# Editing a minibinder against a gammaproteobacterial globin

The target was a globin from Gammaproteobacteria.

Target sequence: MTTHRDLAALLGRERISAVVADFYDRVRHDPELGPTFAGVRDWDEVKARIGHFWWIDLGGQRYRDDVYNPHTVHRHFGVRPGQVDPWLRLFEATVRDHLPAELAEVWLTRARRMADWVRTELQNPTSNKKQED

Starting minibinder: PSIEELRRRMEILQVKLQQLVEELASGNGEDYEEIARALARIENEIYDILEELNESGEDSPEIQKMLFLIFLMASLYRDQLQ

Structure prediction before any mutation:
């Protein structure tokens, strides 16, 4: 049975990177999601970092270390609970455009579980009140 | 490492991220270079935790979802500082 940790080997780094890059291109141009990310200055680098996150989560061997390159300041990012459903729909469409249905569902099952937890956290931002160091 | 140790490491990262974001929001970030480096360290530690989860075979959606949220915020804020 194929699990999410098999996908890096089955899909390869280039395809996973392409899915993530395409997804964020769609996010940038989405009327509801795009404004939240208007402050992003280097989309190629942000896409690469997030693509690598998914690569590892899907069972891939780490291939980059993020190194600083500090410059200048500014935008505050506000991610809202109402954005989770549009985010997930766009992600589902993107993954299905790139992958055979069987493999798409493995990744999407993983993403849906993540989206459910994100929605819960944004609605209950009491992050550490039940947790101890 | 146990799942509980990975959770503790994740929770430490969450606190660090919150402190860095508050420092930026206060407008008194004396050393944006140091803040950007700290954000990058958070991102790299998340890669470590994900690799350790993979090696252990443990499946912890709670840890994974929080790592993603922390990573996304760290990466977006670091982008503003680069």
């Amino acid at each position: 049975m194929t699990t999410h940790r098999d996908l890096a080997a089955l899909l390869g780094r280039e395809r996973i990177s392409a899915v993530v890059a395409d997804f964020y291109d769609r996010v940038r141009h989405d009327p509801e999601l795009g404004p939240t990310f208007a402050g992003v200055r280097d989309w190629d680098e942000v896409k690469a970092r997030i693509g690598h996150f998914w690569w590892i989560d899907l069972g891939g061997q780490r291939y980059r270390d993020d190194v600083y390159n500090p410059h200048t300041v500014h935008r505050h990012f506000g991610v809202r609970p109402g954005q989770v459903d549009p985010w997930l729909r766009l992600f589902e469409a993107t993954v299905r455009d790139h992958l055979p249905a069987e493999l798409a569902e493995v990744w999407l099952t993983r993403a849906r579980r993540m989206a459910d937890w994100v929605r819960t956290e944004l609605q209950n931002p009491t992050s550490n009140k039940k947790q101890e160091d | 490492p146990s799942i509980e140790e990975l959770r503790r490491r994740m929770e430490i990262l969450q606190v660090k991220l919150q402190q860095l974001v508050e420092e930026l929001a206060s407008g008194n970030g004396e050393d944006y270079e140091e803040i950007a480096r700290a954000l990058a360290r958070i991102e790299n530690e998340i890669y470590d935790i994900l690799e350790e989860l993979n090696e252990s075979g443990e499946d912890s959606p709670e840890i994974q979802k929080m790592l993603f949220l922390i990573f996304l915020m760290a990466s977006l804020y670091r982008d503003q500082l680069q």

All structures and binding outcomes here were computational predictions, untested by experiment.

## Helix 3 and the target's arginines

Round 1 introduced Gln64Glu and Met73Lys into the binder, and predicted affinity increased greatly. The starting design had lacked a reliable placement, but now Glu64 formed salt bridges with target Arg5 and Arg110, while Lys73 only grazed target Glu121. An acid between arginines made a plausible anchor, although the two edits were not tested separately. This variant became the parent sequence.

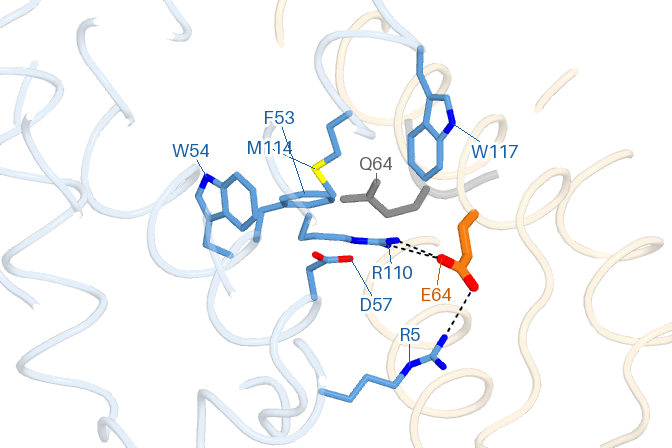
Gln64Glu near target Arg5, Arg110 and Trp117, with the old side chain gray, the new one orange and target residues blue. The close-ups each come from a single predicted structure, whose polar contacts are dashed; a bond that most other predictions lack is treated as absent in the text.

In round 2, Leu72Met gave a poorer predicted binder. Leucine had brushed target Val118, whereas the more flexible methionine lay against target Phe77, and binder Asp79 picked up target Arg75. These contacts did not explain the decline.

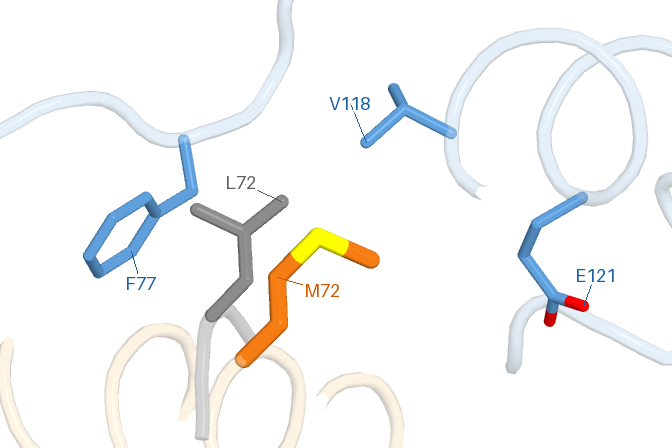
Leu72Met with target Phe77, Val118 and Glu121.

## Helix 2 and the loop around target Arg62

Round 3 tested Asp48Asn, which left predicted affinity essentially unchanged. The salt bridge to target Arg62 became a hydrogen bond, suggesting that a neutral polar partner was enough there. The parent kept Asp48.

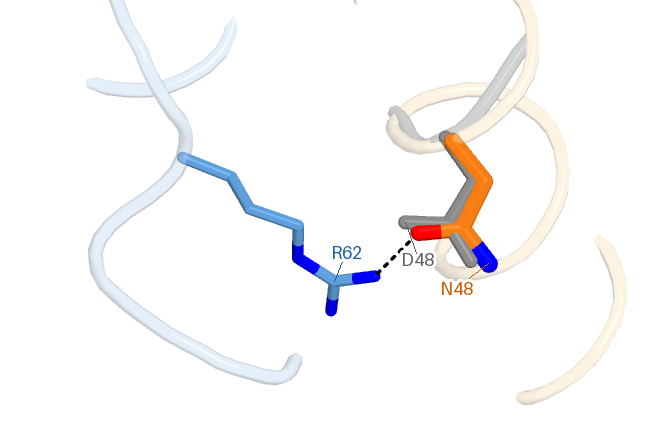
Asp48Asn beside target Arg62.

Asn44Tyr, in round 4, was predicted to weaken binding severely. The small asparagine had fitted against target Asp65 and Asp66, with hydrogen bonds involving the backbone at target Arg62 and Asp66. Tyrosine merely rested on Arg62. Binder Glu43 and Glu51 gained salt bridges and Arg78 lost one, but in this sequence the ring apparently could not replace the polar network.

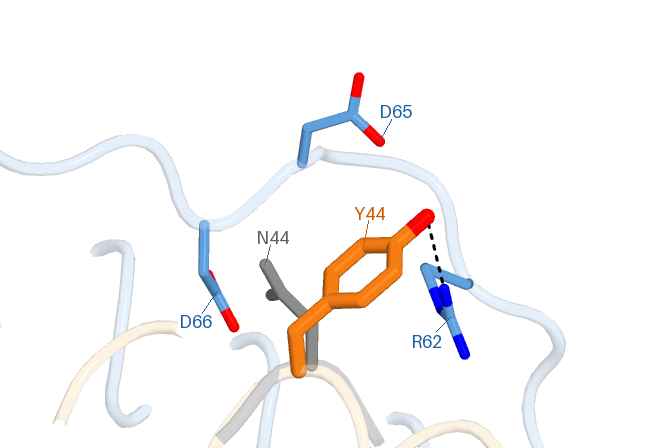
Asn44Tyr with target Arg62, Asp65 and Asp66.

## Along helices 2 and 3 and their connecting loop

Round 5 paired Ser75Asp with Leu76Tyr and scored below the parent sequence. Asp75 turned serine's hydrogen bond with target Arg49 into a salt bridge, and Tyr76 met target His76, where leucine had only skimmed target Phe77. However, binder Asp79 lost its own bridge to Arg49, so the new acid may simply have displaced an existing partner.

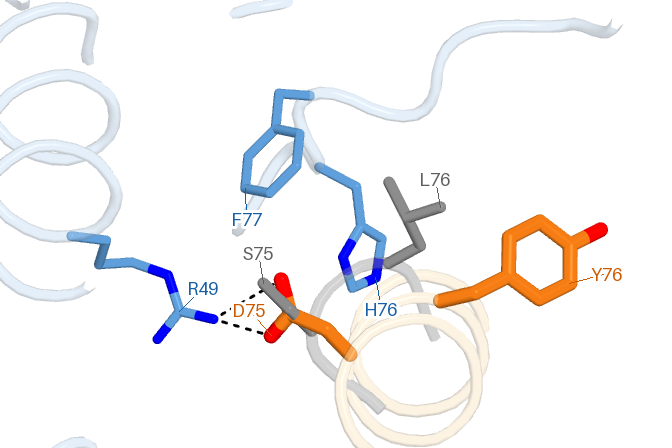
Ser75Asp and Leu76Tyr with target Arg49, His76 and Phe77.

The round 6 edits, Glu58Leu and Leu69Tyr, were expected to reduce affinity sharply. Binder position 58 kept its backbone hydrogen bond to target Arg5. Leu69 had lain against target Glu121, but tyrosine reached target Trp117, Val118 and Leu122. The binder shifted, and its Asn44 came away from the target's Arg62 loop. The larger ring may have found hydrophobic surface at the expense of the overall fit.

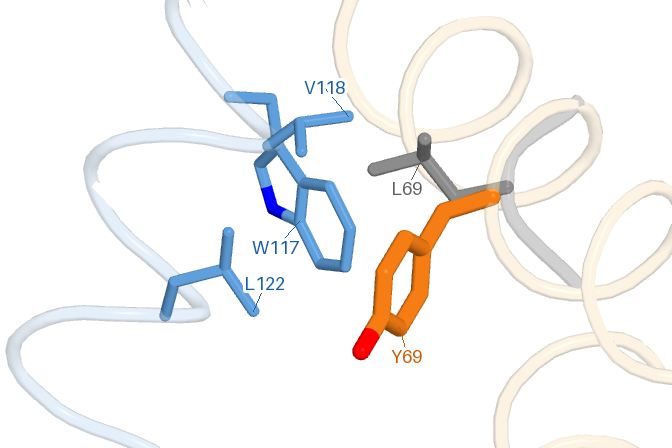
Leu69Tyr with target Trp117, Val118 and Leu122, the old binder superposed on the new pose.

With Asn54Ser and Lys65Phe in round 7, predicted affinity fell steeply and the binder could no longer be placed reliably. Asn54 had hydrogen-bonded to target Arg5 and the backbone of target Ile56, while Lys65 had lain along target Trp117. Serine may have been too short, or phenylalanine too rigid and bulky.

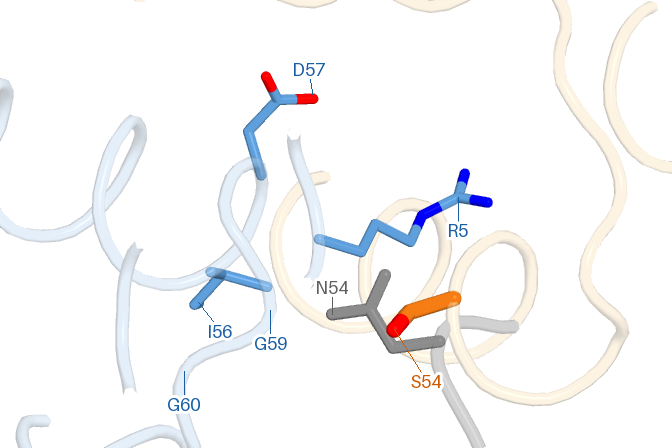
Asn54Ser near target Arg5, Ile56 and Asp57.

Round 8 combined Glu64Leu and Gln82His, producing a much poorer predicted binder. Leu64 touched target Phe53, Asp57, Arg110 and Met114 but could not form glutamate's salt bridges. Gln82 had hydrogen-bonded to the backbone at target Asn69 and Val73, whereas histidine sat against target Arg41, Asp42 and Asn69. The pose moved and binder Phe68 left target Trp117. Either set of lost polar bonds could have mattered.

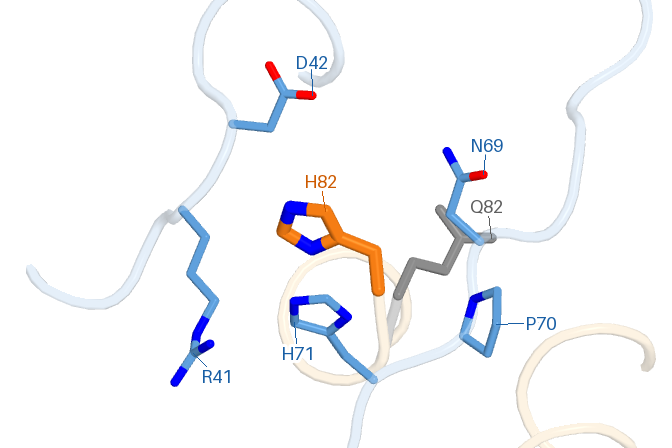
Gln82His with target Arg41, Asp42 and Asn69, the old binder overlaid on the new pose.

Gln14Lys and Pro61Leu, in round 9, scored far below the parent sequence and left the docking uncertain. Gln14, on helix 1, had made no lasting contact, and Pro61 had only brushed target Arg113 and Trp117. Those contacts explained little, though proline often helps to start a helix and may have done so for helix 3.

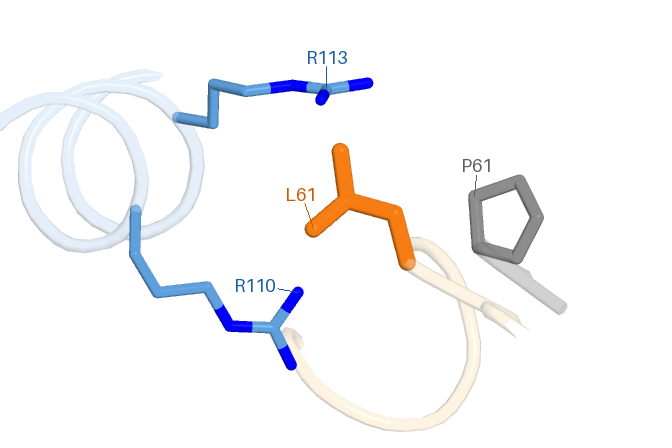
Pro61Leu near target Arg110 and Arg113.

Round 10 brought Glu64Gly and Asp79Asn, which were predicted to weaken binding greatly. No dependable complex emerged. Both edits removed acids that had paired with target arginines, Glu64 with Arg5 and Arg110, and Asp79 with Arg49. Glycine may also have destabilized helix 3.

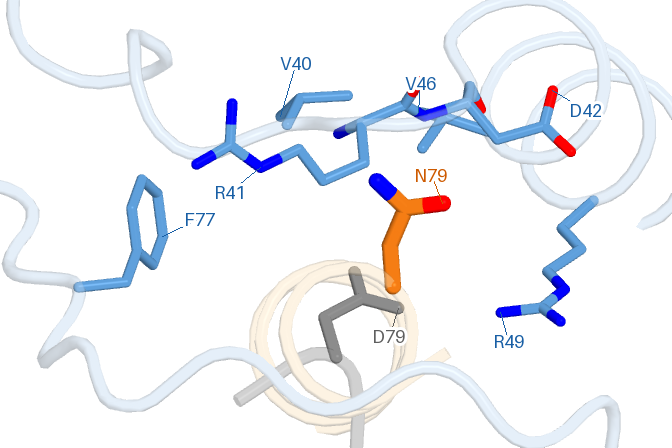
Asp79Asn near target Arg41, Arg49 and Phe77.

In round 11, Gln14Arg with Asp59Gly caused a large decrease in predicted affinity, with no well-defined placement. Neither original residue had touched the target consistently, so contacts offered no explanation. Both edits made the binder more positive, which might have suited this arginine-rich site poorly.

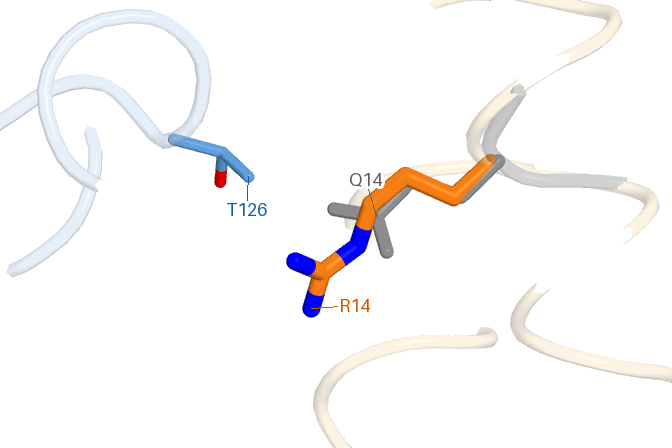
Gln14Arg near target Thr126, the variant superposed on the earlier design's pose.

Glu64Val and Phe71Tyr made round 12 a far poorer predicted binder, again without a trustworthy pose. Valine could not pair with the arginines, and tyrosine added a hydroxyl to a ring that had nestled against target Phe53. Every replacement of Glu64 had now fared badly, which pointed to its charge, although each had come with a second edit.

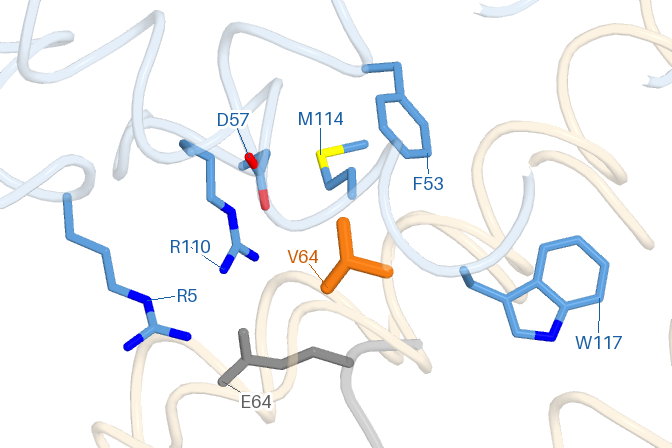
Glu64Val near target Arg5, Phe53, Arg110 and Met114.

## Helix 2 and the target surface from Ile56 to Pro70

Round 13 tried Asp48Tyr and Glu58Trp, and these were expected to reduce affinity. Tyr48 traded the salt bridge to target Arg62 for a hydrogen bond and packing, while Trp58 preserved the backbone bond to target Arg5. Binder Asn44 and Tyr47 both lost interactions with Arg62. Since Asp48Asn had been tolerated, bulk seemed a likelier problem at position 48 than lost charge, though Trp58 could also have contributed.

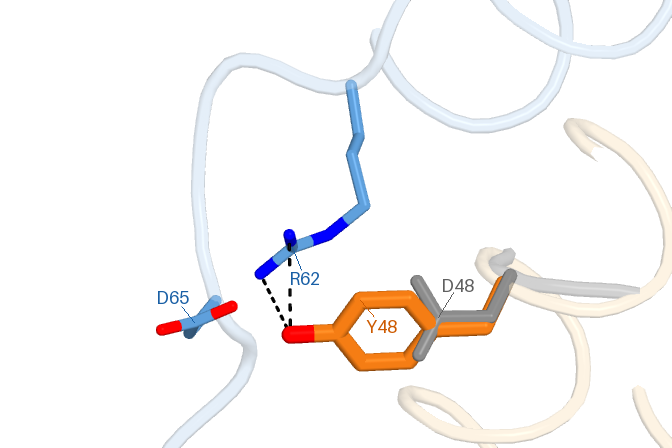
Asp48Tyr with target Arg62 and Asp65.

Round 14's lone edit, Glu33Tyr, scored far below the parent sequence. Tyrosine retained glutamate's contact with target Tyr68 and added target Pro70, while binder Gln82 gained a backbone hydrogen bond. Binder Arg78 lost its salt bridge to target Asp66, but these modest changes did not readily account for so large a drop.

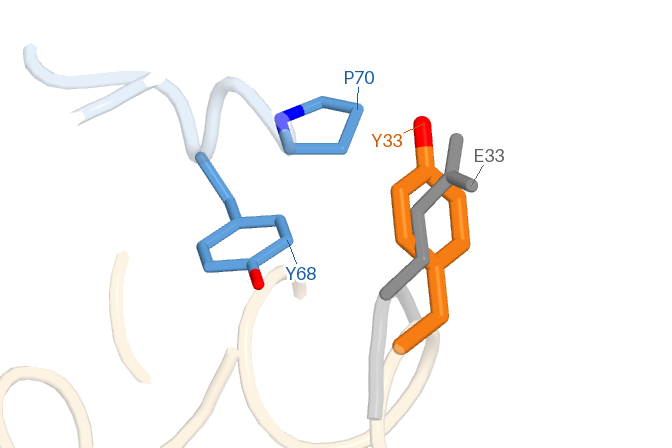
Glu33Tyr beside target Tyr68 and Pro70.

Glu51Met, in round 15, was predicted to strengthen binding. Glutamate had lain against target Gln61 and Arg62 and hydrogen-bonded to the latter's backbone. Methionine gave up that bond but kept both neighbors and reached target Ile56, a natural partner for a flexible nonpolar chain. Binder Leu50 and Asn54 also engaged target Asp57, suggesting that helix 2 sat more snugly. The bridge from binder Arg78 to target Asp66 disappeared here too, so it seemed dispensable. Met51 joined the parent sequence.

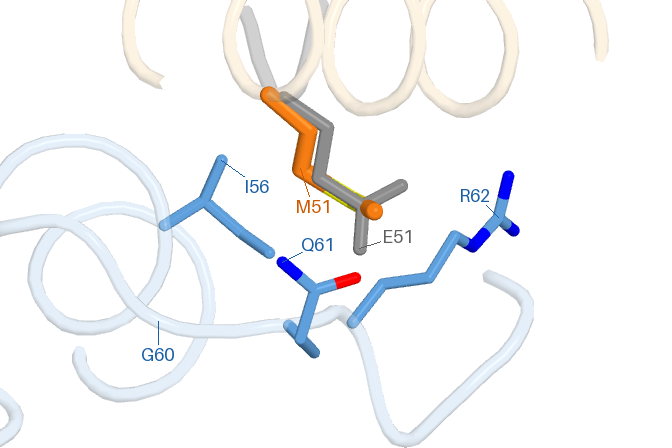
Glu51Met with target Ile56, Gln61 and Arg62.

Round 16 combined Asn44Tyr with Tyr47Gln and gave a better predicted binder. Tyr44 gave up asparagine's contacts with target Asp65 and Asp66, kept the backbone hydrogen bond to target Arg62, and leaned on Arg62 and Val67. Tyr47 had spanned target His52, Phe53, Ile56, Arg62 and Asp66, but glutamine touched only Ile56. Binder residues 33, 36 and 40 also lost contacts, so a broader footprint was not the explanation.

Asn44Tyr had done badly in round 4. Shrinking residue 47, one helical turn away, may have made room for the ring, although Met51 was also new since then. Both edits were carried forward.

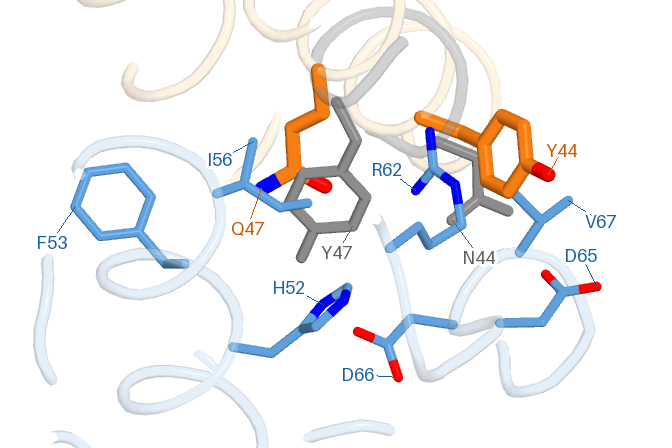
Tyr47Gln and Asn44Tyr with target Phe53, Ile56, Arg62, Asp66 and Val67.

## Between target Arg5 and the Trp117 helix

In round 17, Asn54Met and Lys65Leu lowered predicted affinity drastically. Met54 stayed near target Arg5 and Asp57, with a backbone hydrogen bond to Arg5, but lacked asparagine's bonds to the backbone of target Ile56 and Asp57. Leu65 extended lysine's contact with target Trp117 to Met114 and Val118, and the binder adopted a different pose. As in round 7, these positions changed together, so neither could be singled out.

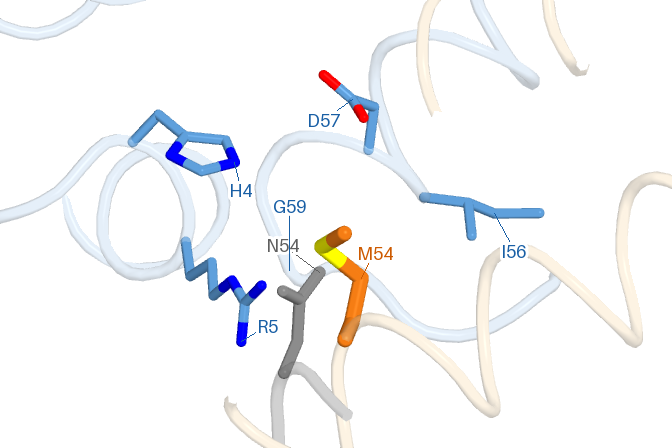
Asn54Met with target Arg5, Ile56 and Asp57.

Leu50Val and Leu72Tyr, in round 18, scored about level with the parent sequence. The shorter valine kept target Ile56 but lost Asp57. Leu72 by now touched target Phe77, and tyrosine kept that contact while adding target Val118 and Glu121. The edits may each have been neutral or may have offset one another, and neither was retained.

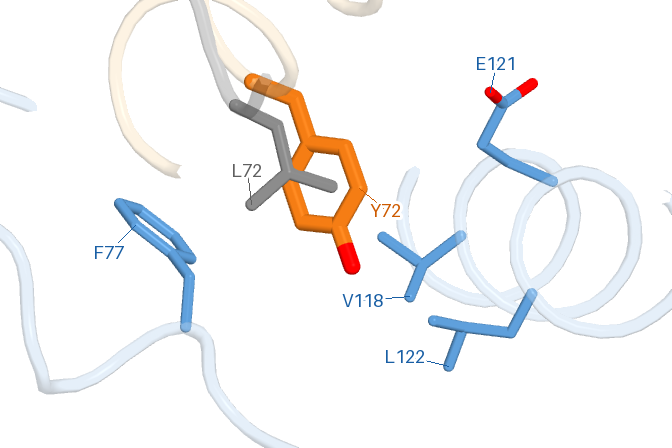
Leu72Tyr with target Phe77, Val118 and Glu121.

## What the predictions favored

The best design came from round 16 and carried Asn44Tyr, Tyr47Gln, Glu51Met, Gln64Glu and Met73Lys. It was a far better predicted binder than the start, with a confidently modelled interface.

Final sequence: PSIEELRRRMEILQVKLQQLVEELASGNGEDYEEIARALARIEYEIQDILMELNESGEDSPEIEKMLFLIFLKASLYRDQLQ

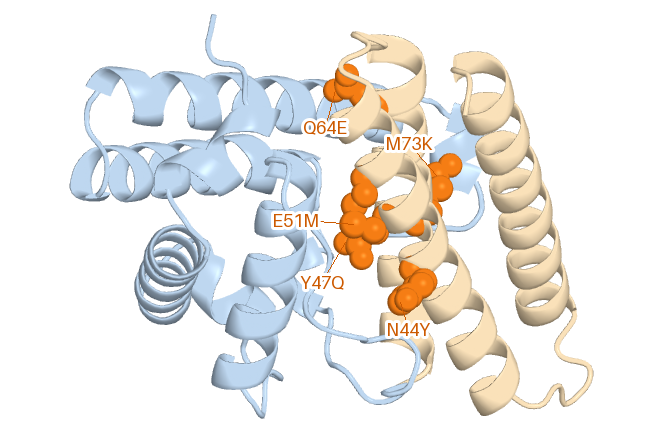
The whole final complex, with the target pale blue, the binder pale orange and side chains differing from the start as orange spheres.

The predictions favored acids facing the target's arginines. The best-supported was binder Glu64, which paired with target Arg110 in the final model. Binder Glu43 paired with target Arg49 and Asp48 with target Arg62, although asparagine served equally at position 48.

On helix 2, they favored nonpolar Met51 against target Ile56, and Tyr44 against target Arg62 and Val67 when accompanied by Gln47 and Met51. Binder Asn54 supplied an amide for the backbone of target Ile56 and Asp57, and the following loop held target Arg5 through backbone bonds.

On helix 3, binder Phe68 lay against target Phe53, Met114, Trp117 and Val118, flanked by binder Lys65, Leu69, Phe71 and Leu72. Phe68 was never varied, so its importance rested on contacts alone. Binder Gln82 secured the far end by hydrogen-bonding to the target backbone.

The predictions argued against removing the acid at binder position 64, changing Asn54 and Lys65 together, placing tyrosines at both 44 and 47, or introducing Tyr33 or Met72. Extra hydrophobic contact was not enough in itself, and variants that gained it while moving the binder out of its pose were consistently predicted to bind much more weakly.